# Recognition of the C-terminal end of ribosomal protein bS20 by an antibody Fv

The target was the small ribosomal subunit protein bS20 from a bacterium of the PVC group, and the binder was an antibody Fv comprising heavy-chain (HC) and light-chain (LC) variable domains. All structures were computed rather than measured, so every effect on binding is a prediction.

Target sequence: MPHHQAQKKSLRQDAKRYERNRSAKSRVRTLEKKLRATLAKGDVEGARAQFKDVQKALDHAKSRKLLKAETVSRKKGQLAKHVNALAASSAQ

Starting design: VH: EVKLVESGGGLVQPGGSLSLSCAASGFTFSDYAMTWVRQPPGKALEWLALILSKDFGYTTEYSASVKGRFTISRDNSQSILYLQMNALRAEDSATYYCTRNKAKRPPRSYWGQGTTLTVSS VL: DIQMTQSPASLSVSVGETVTITCRATKNIYIALAWYQQKQGRSPQLLVYAASKLADGVPSRFSGSGSGTQFSLRINSLQSEDFGNYYCQHSWDLPRTFGGGTKLEIK

Co-folded model of the target and the binder:
Amino acid sequence: MPHHQAQKKSLRQDAKRYERNRSAKSRVRTLEKKLRATLAKGDVEGARAQFKDVQKALDHAKSRKLLKAETVSRKKGQLAKHVNALAASSAQ
Amino acid sequence: EVKLVESGGGLVQPGGSLSLSCAASGFTFSDYAMTWVRQPPGKALEWLALILSKDFGYTTEYSASVKGRFTISRDNSQSILYLQMNALRAEDSATYYCTRNKAKRPPRSYWGQGTTLTVSS
Amino acid sequence: DIQMTQSPASLSVSVGETVTITCRATKNIYIALAWYQQKQGRSPQLLVYAASKLADGVPSRFSGSGSGTQFSLRINSLQSEDFGNYYCQHSWDLPRTFGGGTKLEIK
């Protein structure tokens, strides 16, 4: 009885953890896709706001060890350069 | 009228340093991102470095070819753009242009006439 | 970095002809593409921005087209003042890489 109950609790915890991890990774992908679409439209202010959301999601995924620190830094750097490229064009 | 005038080019030995200036007039300097572009004799244009406008905190970006050796900066009170160049190499020999990013109205870009750097022994 | 491949490297043509210069990007840059003209001994001048829009003061014989990774500059009824070098440049990302250039010469 105690061994069987402990096993059931462990399975529930594993399933809940899996869904949180899947959701966090999916949120990063969704937010990055949204940011890239905004950049394609040339909306610098929308892109700046969405970049903050992507940074938050990346930092969250990093803190949960779903993405390596190197990967998070690289993605942040790449997206920042893209936003800065757009910002350089909008000073008109 | 918008005007950009580069200066500071010259002859430098490999490993040396040189600072270029770009005097800007005819527009509100701090409202615009500024860029350095170079062109070796008889070769293609090469984008080098960017410094953003006031609204974007004057953030800087560099090409891989010059990152760590060159520093872009601006003096917004005097409307001067700078390029500090260190650890110069023969392949840095070029005419250097400062540019203001395209205005939306009128839709045109503005370039200086360039200043020439020669790096040789 | 996004690379821009420009072709041809040079053209030898006569006044009155129509020419087309092409530029290919290694990644989708949407319409973030400009064309510059540079005459001998002078600074570059913007001809086309956003792939197809003419810059201020540019004659209507110039036209740009394309999106994504393939772009073209067309010069109809070439004039003597059109000879020189032409460069494409993307503005989608940093660095804002230029193409290798096209030299347009009198035949």
């Amino acid at each position: 009885m105690p061994h069987h109950q402990a096993q059931k609790k462990s399975l529930r915890q594993d399933a809940k953890r899996y869904e949180r991890n899947r959701s966090a990774k999916s949120r990063v992908r969704t937010l990055e896709k949204k940011l890239r679409a905004t950049l394609a439209k040339g909306d610098v202010e929308g892109a700046r706001a969405q970049f903050k959301d992507v940074q938050k999601a990346l930092d969250h995924a990093k803190s949960r060890k779903l993405l390596k620190a190197e990967t998070v830094s690289r993605k942040k750097g790449q997206l920042a350069k893209h936003v800065n490229a757009l910002a350089a064009s909008s000073a008109q | 009228e918008v005007k950009l005038v580069e200066s500071g080019g010259g002859l430098v030995q490999p490993g040396g340093s040189l600072s270029l200036s770009c005097a800007a007039s005819g527009f509100t300097f701090s409202d615009y991102a500024m860029t350095w572009v170079r062109q070796p004799p008889g070769k293609a244009l090469e984008w080098l470095a960017l410094i953003l406008s006031k609204d974007f905190g004057y953030t800087t970006e560099y090409s891989a070819s010059v990152k760590g050796r060159f520093t872009i900066s601006r003096d917004n009170s005097q409307s001067i753009l700078y390029l500090q160049m260190n650890a110069l190499r023969a392949e840095d020999s070029a005419t250097y242009y400062c540019t203001r990013n395209k205005a939306k109205r009128p839709p045109r870009s503005y370039w200086g006439q360039g200043t020439t750097l020669t790096v040789s022994s | 970095d996004i690379q821009m491949t420009q072709s041809p490297a040079s053209l030898s043509v006569s006044v009155g002809e129509t020419v087309t210069i092409t530029c290919r990007a290694t990644k989708n840059i949407y319409i973030a593409l400009a064309w510059y003209q540079q005459k001998q001994g002078r600074s570059p001048q913007l001809l086309v921005y956003a792939a197809s829009k003419l810059a201020d003061g540019v004659p209507s014989r110039f036209s740009g087209s394309g999106s994504g990774t393939q772009f073209s500059l067309r010069i109809n009824s070439l004039q003597s003042e059109d000879f020189g070098n032409y460069y494409c440049q993307h503005s989608w990302d940093l660095p804002r890489t230029f193409g290798g250039g096209t030299k347009l010469e009198i035949k």

Residues are numbered sequentially along each chain, not by an antibody scheme, and binder residues carry the prefix HC or LC.

The starting Fv sat against the target's last helix and C-terminal tail. HC Ala33, HC Leu50, HC Leu52 and HC Asn101 surrounded target Ala88, while CDR-L3 ran along the stretch from target His82 to Ser89. On the neighbouring helical surface, LC Tyr30 met target Ala40, LC Trp92 covered target Leu39 and Ala40, and HC Phe56 reached target Val44 and Arg48. Each variant was made from, and compared with, the best design so far, called the parent.

## 1. LC Trp92→Gln

With LC Trp92→Gln, predicted affinity decreased relative to the parent. The CDR-L3 tryptophan had bridged target Leu39, Ala40 and His82, and its backbone had hydrogen-bonded to that histidine. The variant could not be placed reliably on the target, perhaps because a flexible amide is a poor substitute for a broad indole ring. Tryptophan was retained.

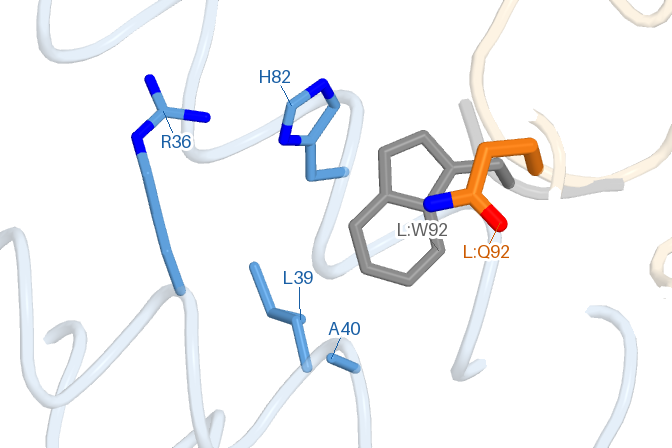
LC Trp92→Gln, with the old side chain in gray, the new one in orange and target Arg36, Leu39, Ala40 and His82 in blue. Dashes in these pictures mark polar contacts in a single prediction; the text follows the consensus of the predictions, so the two can differ.

## 2. HC Phe56→Gln

HC Phe56→Gln yielded what was predicted to be a looser binder. In CDR-H2, the phenyl ring had rested against target Val44, Arg48 and Ala87, whereas glutamine gave no well-defined complex. Two aliphatic side chains and the long stem of an arginine probably suited a ring better than an amide. The parent stood.

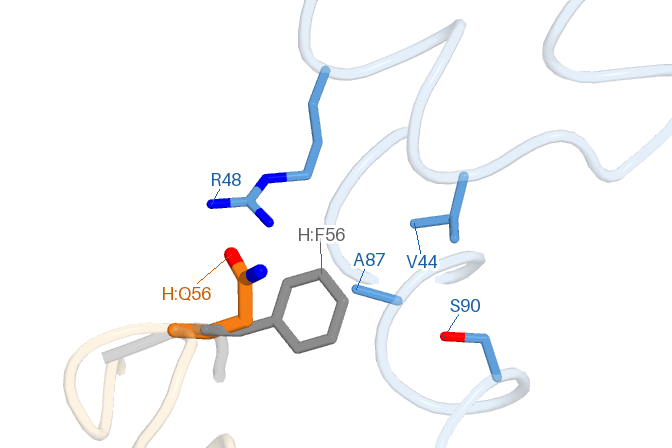
HC Phe56→Gln laid onto the parent's pose, with target Val44, Arg48, Ala87 and Ser90.

## 3. HC Thr59→Ser

In silico, HC Thr59→Ser lowered affinity for the target. This CDR-H2 threonine had only grazed target Asn84, yet removing its methyl group left the binding mode uncertain. So marginal a contact did not explain the result. The mutation was dropped.

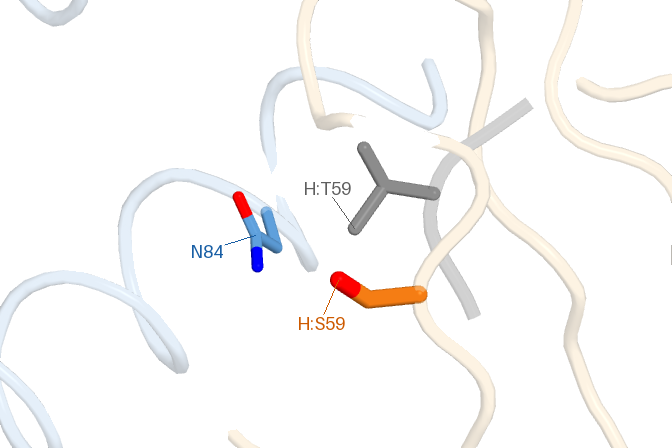
HC Thr59→Ser beside target Asn84.

## 4. LC Asp93→Leu

With LC Asp93→Leu, computed affinity roughly matched that of the parent. Leucine kept this CDR-L3 position against target His82 but gave up the aspartate's hydrogen bond to its backbone. Hydrogen bonds from HC Asn101 to the target Ala88 backbone and from the LC Trp92 backbone to target His82 also disappeared. Either these bonds contributed little or nonpolar contact compensated for them. Aspartate stayed.

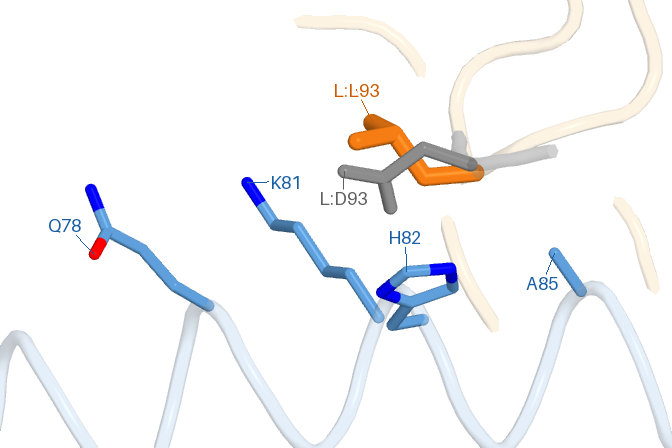
LC Asp93→Leu with target Gln78, Lys81, His82 and Ala85.

## 5. LC Arg96→Met

LC Arg96→Met yielded a far tighter binder in the model. The CDR-L3 arginine had hydrogen-bonded to target Ser89 and the backbone of target Ala85; methionine instead lay against target Ala85 and Ala88. HC Asn101 shifted its hydrogen bond from the backbone of target Ala88 to that of Ala87, and HC Lys102 paired backbone to backbone with target Ser89. Hydrogen bonds from HC Glu61 to target Asn84 and from LC Asp93 to target His82 were lost.

Burying a charge carries a desolvation cost that hydrogen bonds may not repay, and a neutral, flexible thioether was plausibly the better partner for alanine methyl groups. This variant became the parent.

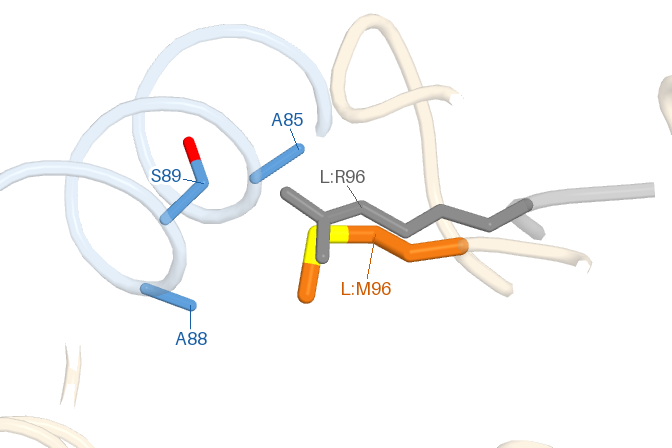
LC Arg96→Met with target Ala85, Ala88 and Ser89.

## 6. LC Trp92→His

By calculation, LC Trp92→His lowered affinity. Histidine still touched target His82 but lost the backbone hydrogen bond to it, along with the contact with target Leu39. HC Glu61 and LC Leu94 re-engaged target Asn84, while the new hydrogen bonds of HC Asn101 and HC Lys102 disappeared. Taken with the glutamine variant, this suggested that the full span of the indole mattered, and tryptophan was kept.

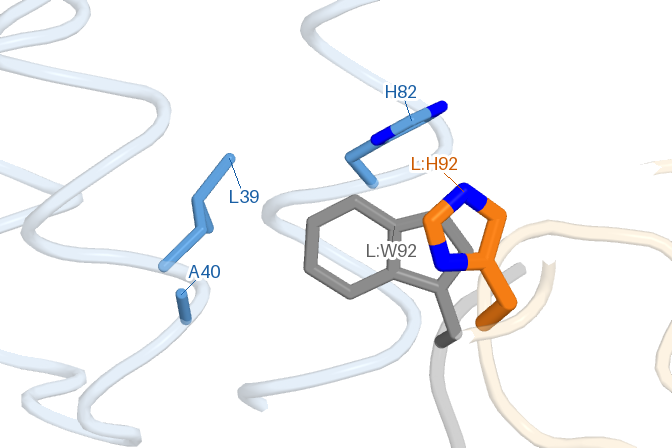
LC Trp92→His with target Leu39, Ala40 and His82.

## 7. LC Tyr30→Arg

With LC Tyr30→Arg, modelled affinity fell below that of the parent. The CDR-L1 tyrosine had leaned on target Ala40, which arginine merely brushed. LC Trp92 lost target Leu39, and the CDR-H3 hydrogen bonds to target Ala87 and Ser89 lapsed, although HC Glu61 regained target Asn84. An alanine offers nothing to a charge and was probably better covered by a flat ring. The parent was unchanged.

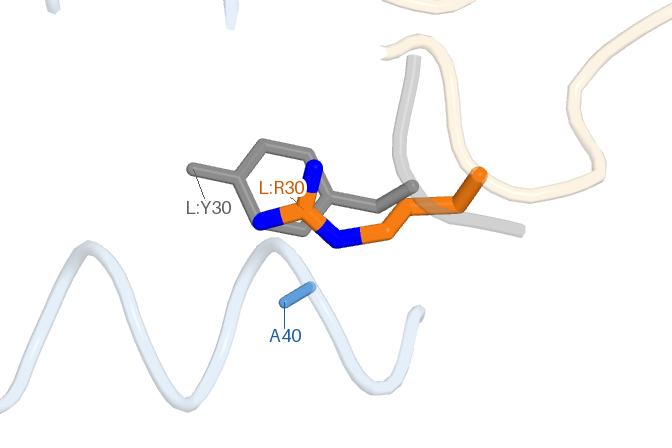
LC Tyr30→Arg beside target Ala40.

## 8. HC Leu52→His

HC Leu52→His was predicted to yield a far looser binder. The CDR-H2 leucine had fitted against target Asn84, Ala87 and Ala88, and with histidine no dependable binding geometry emerged. A rigid, polar imidazole may have been ill suited to this alanine-rich turn of helix. The variant was set aside.

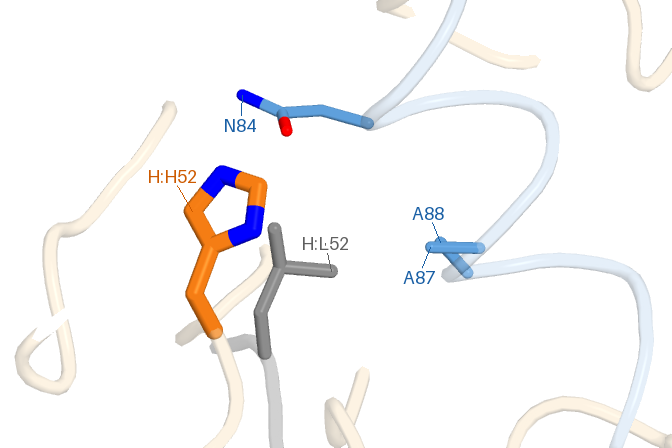
HC Leu52→His laid onto the parent's pose, with target Asn84, Ala87 and Ala88.

## 9. HC Leu52→Gln

In silico, HC Leu52→Gln lowered affinity sharply. The leucine's contacts with target Asn84, Ala87 and Ala88 again gave way to an unresolved arrangement. Because glutamine is flexible and near leucine in size, polarity seemed the likelier fault shared by both replacements. Leucine remained.

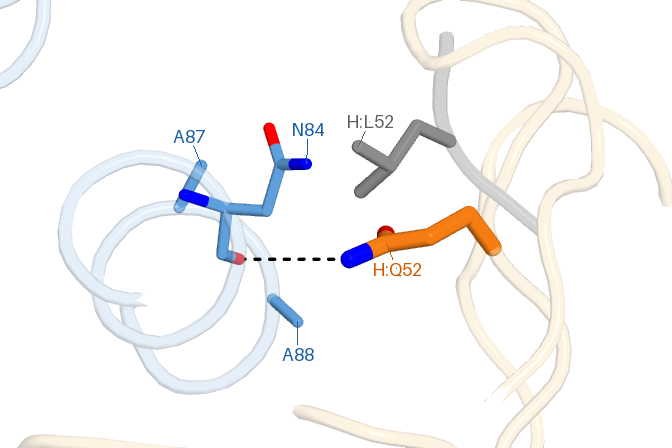
HC Leu52→Gln with target Asn84, Ala87 and Ala88.

## 10. LC Met96→Glu

With LC Met96→Glu, predicted affinity decreased greatly. Methionine had covered target Ala85 and Ala88, but the glutamate variant had no trustworthy position on the target. Both a positive and a negative residue had now fared much worse than methionine, consistent with a nonpolar site that penalized charge of either sign. Methionine was kept.

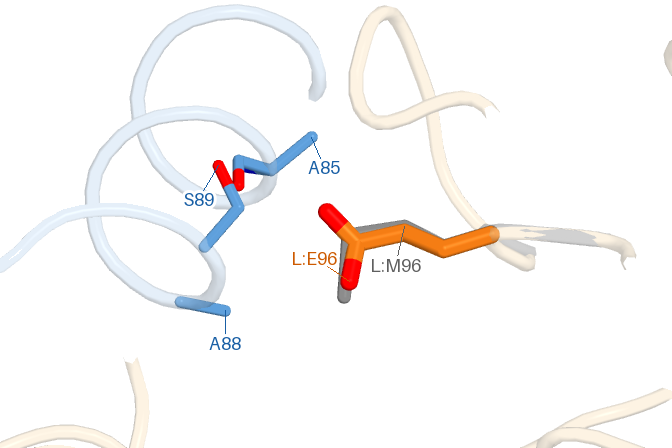
LC Met96→Glu laid onto the parent's pose, with target Ala85, Ala88 and Ser89.

## 11. HC Tyr32→Trp

HC Tyr32→Trp yielded a binder expected to be tighter than the parent. In the parent, this CDR-H1 tyrosine had scarcely reached target Ala91; tryptophan settled against it, and HC Glu61 recovered its hydrogen bond to target Asn84. The larger ring probably closed a gap beside the tail. The mutation was carried forward with LC Met96.

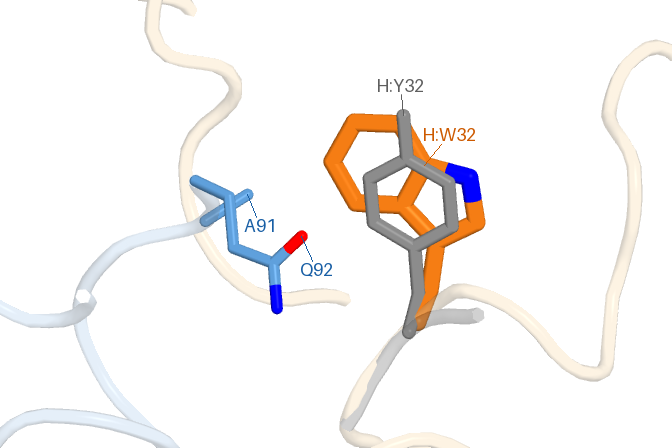
HC Tyr32→Trp with target Ala91 and Gln92.

## 12. HC Leu50→Lys

In the calculations, HC Leu50→Lys lowered affinity by a wide margin. This CDR-H2 leucine had formed part of the wall around target Ala88, and with lysine the complex was no longer well determined. The likely cause was an ammonium group introduced into a largely nonpolar enclosure. The mutation was not adopted.

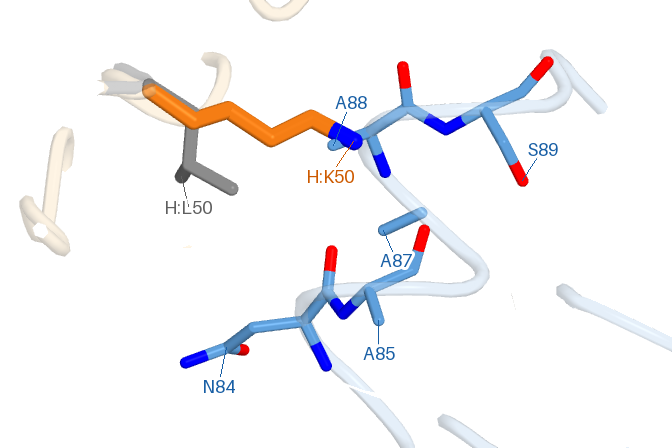
HC Leu50→Lys laid onto the parent's pose, with target Asn84, Ala85, Ala87, Ala88 and Ser89.

## 13. LC Ala32→Ile

With LC Ala32→Ile, computed affinity increased relative to the parent. The CDR-L1 alanine had made no lasting contact, whereas isoleucine reached target Leu86. Contacts along the tail also shifted: HC Lys102 moved its backbone hydrogen bond from target Ser89 to Ser90 and rested there, and LC Ala34 met target Ala91. Meanwhile, HC Trp32 left target Ala91 and HC Asn101 left target Ser89.

The new aliphatic pairing was a plausible source of the gain, though the rearrangement may have contributed. This variant became the parent.

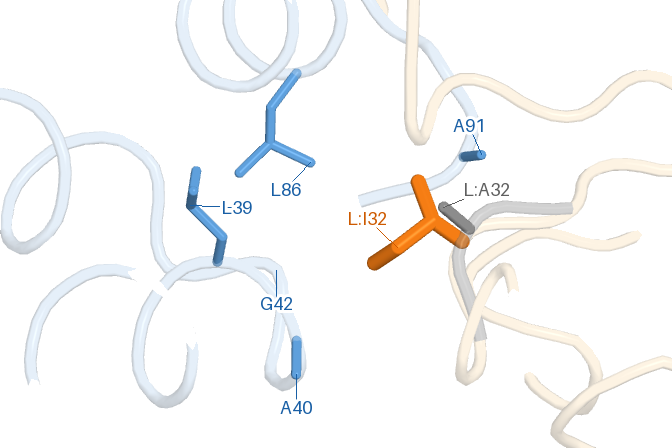
LC Ala32→Ile with target Leu39, Ala40, Gly42, Leu86 and Ala91.

## 14. LC Tyr30→Val

LC Tyr30→Val yielded a looser binder in the model. Valine touched target Ala40 as tyrosine had, and no other contact changed, so the contacts offered no explanation. Together with the arginine result, the loss hinted that a broad ring mattered more than hydrophobicity alone. Tyrosine was retained.

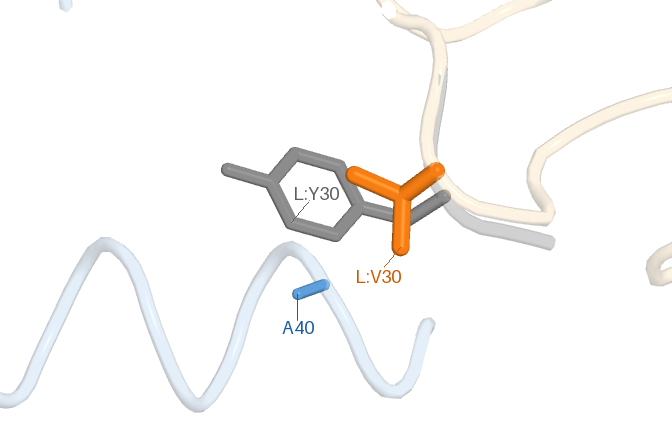
LC Tyr30→Val beside target Ala40.

## 15. HC Lys102→Pro

In silico, HC Lys102→Pro left affinity essentially unaltered. The CDR-H3 lysine had engaged target Ser90; proline instead lay against target Ala91 and formed a main-chain hydrogen bond with target Gln92. HC Asp31 and HC Trp32 also picked up target Gln92. HC Asn101 exchanged target Ala87 and Ala88 for Ser89, and LC Ala34 lost target Ala91. The tail apparently allowed alternative arrangements of similar worth, and the parent was kept.

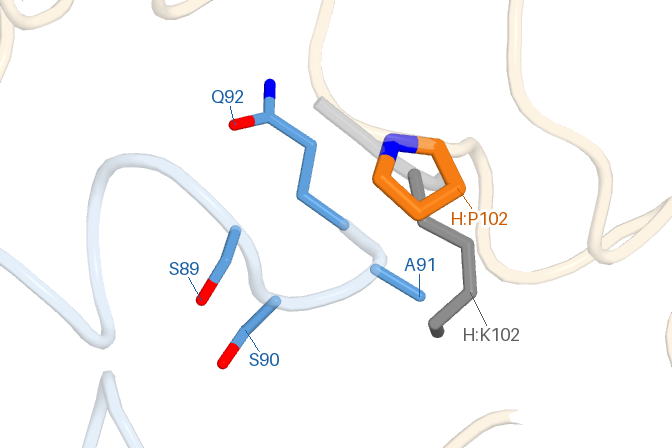
HC Lys102→Pro with target Ser89, Ser90, Ala91 and Gln92.

## The final design

The best design overall was HC Tyr32→Trp/LC Ala32→Ile/LC Arg96→Met. It had a well-defined modelled interface and was predicted to bind far better than the starting Fv.

Final design: VH: EVKLVESGGGLVQPGGSLSLSCAASGFTFSDWAMTWVRQPPGKALEWLALILSKDFGYTTEYSASVKGRFTISRDNSQSILYLQMNALRAEDSATYYCTRNKAKRPPRSYWGQGTTLTVSS VL: DIQMTQSPASLSVSVGETVTITCRATKNIYIILAWYQQKQGRSPQLLVYAASKLADGVPSRFSGSGSGTQFSLRINSLQSEDFGNYYCQHSWDLPMTFGGGTKLEIK

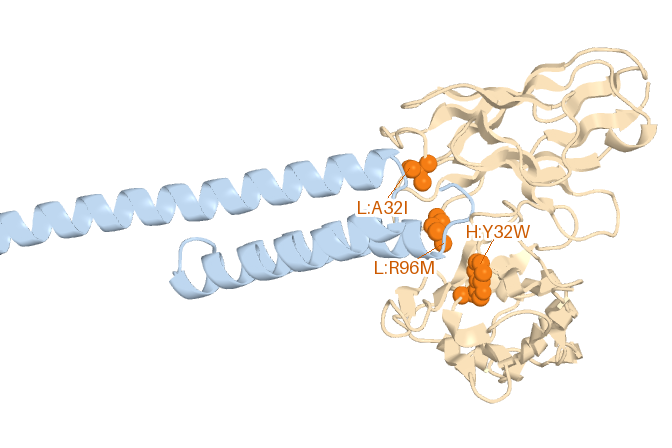
The whole final complex, with the target in pale blue, the binder in pale orange and the side chains of HC Tyr32→Trp/LC Ala32→Ile/LC Arg96→Met as orange spheres.

## What the target asked of a binder

Above all, the predictions favored uncharged, nonpolar side chains around target Ala85, Ala87 and Ala88, supplied by HC Leu50, HC Leu52 and LC Met96. Beside this core they favored aromatic rings: HC Phe56 at target Val44 and Arg48, LC Trp92 across target Leu39 and His82, and LC Tyr30 at target Ala40. Added bulk helped at LC Ile32, which reached target Leu86, and at HC Trp32, although its direct contact did not persist. HC Thr59 was preferred to serine for reasons that remained unclear, while LC Asp93 and HC Lys102 each tolerated the one replacement tried.

The changes to avoid, by these predictions, were charged or polar groups against the target's alanine-rich face and smaller or non-aromatic replacements for the flanking rings. Individual hydrogen bonds came and went in better and worse variants alike, making nonpolar fit the more useful guide to predicted affinity.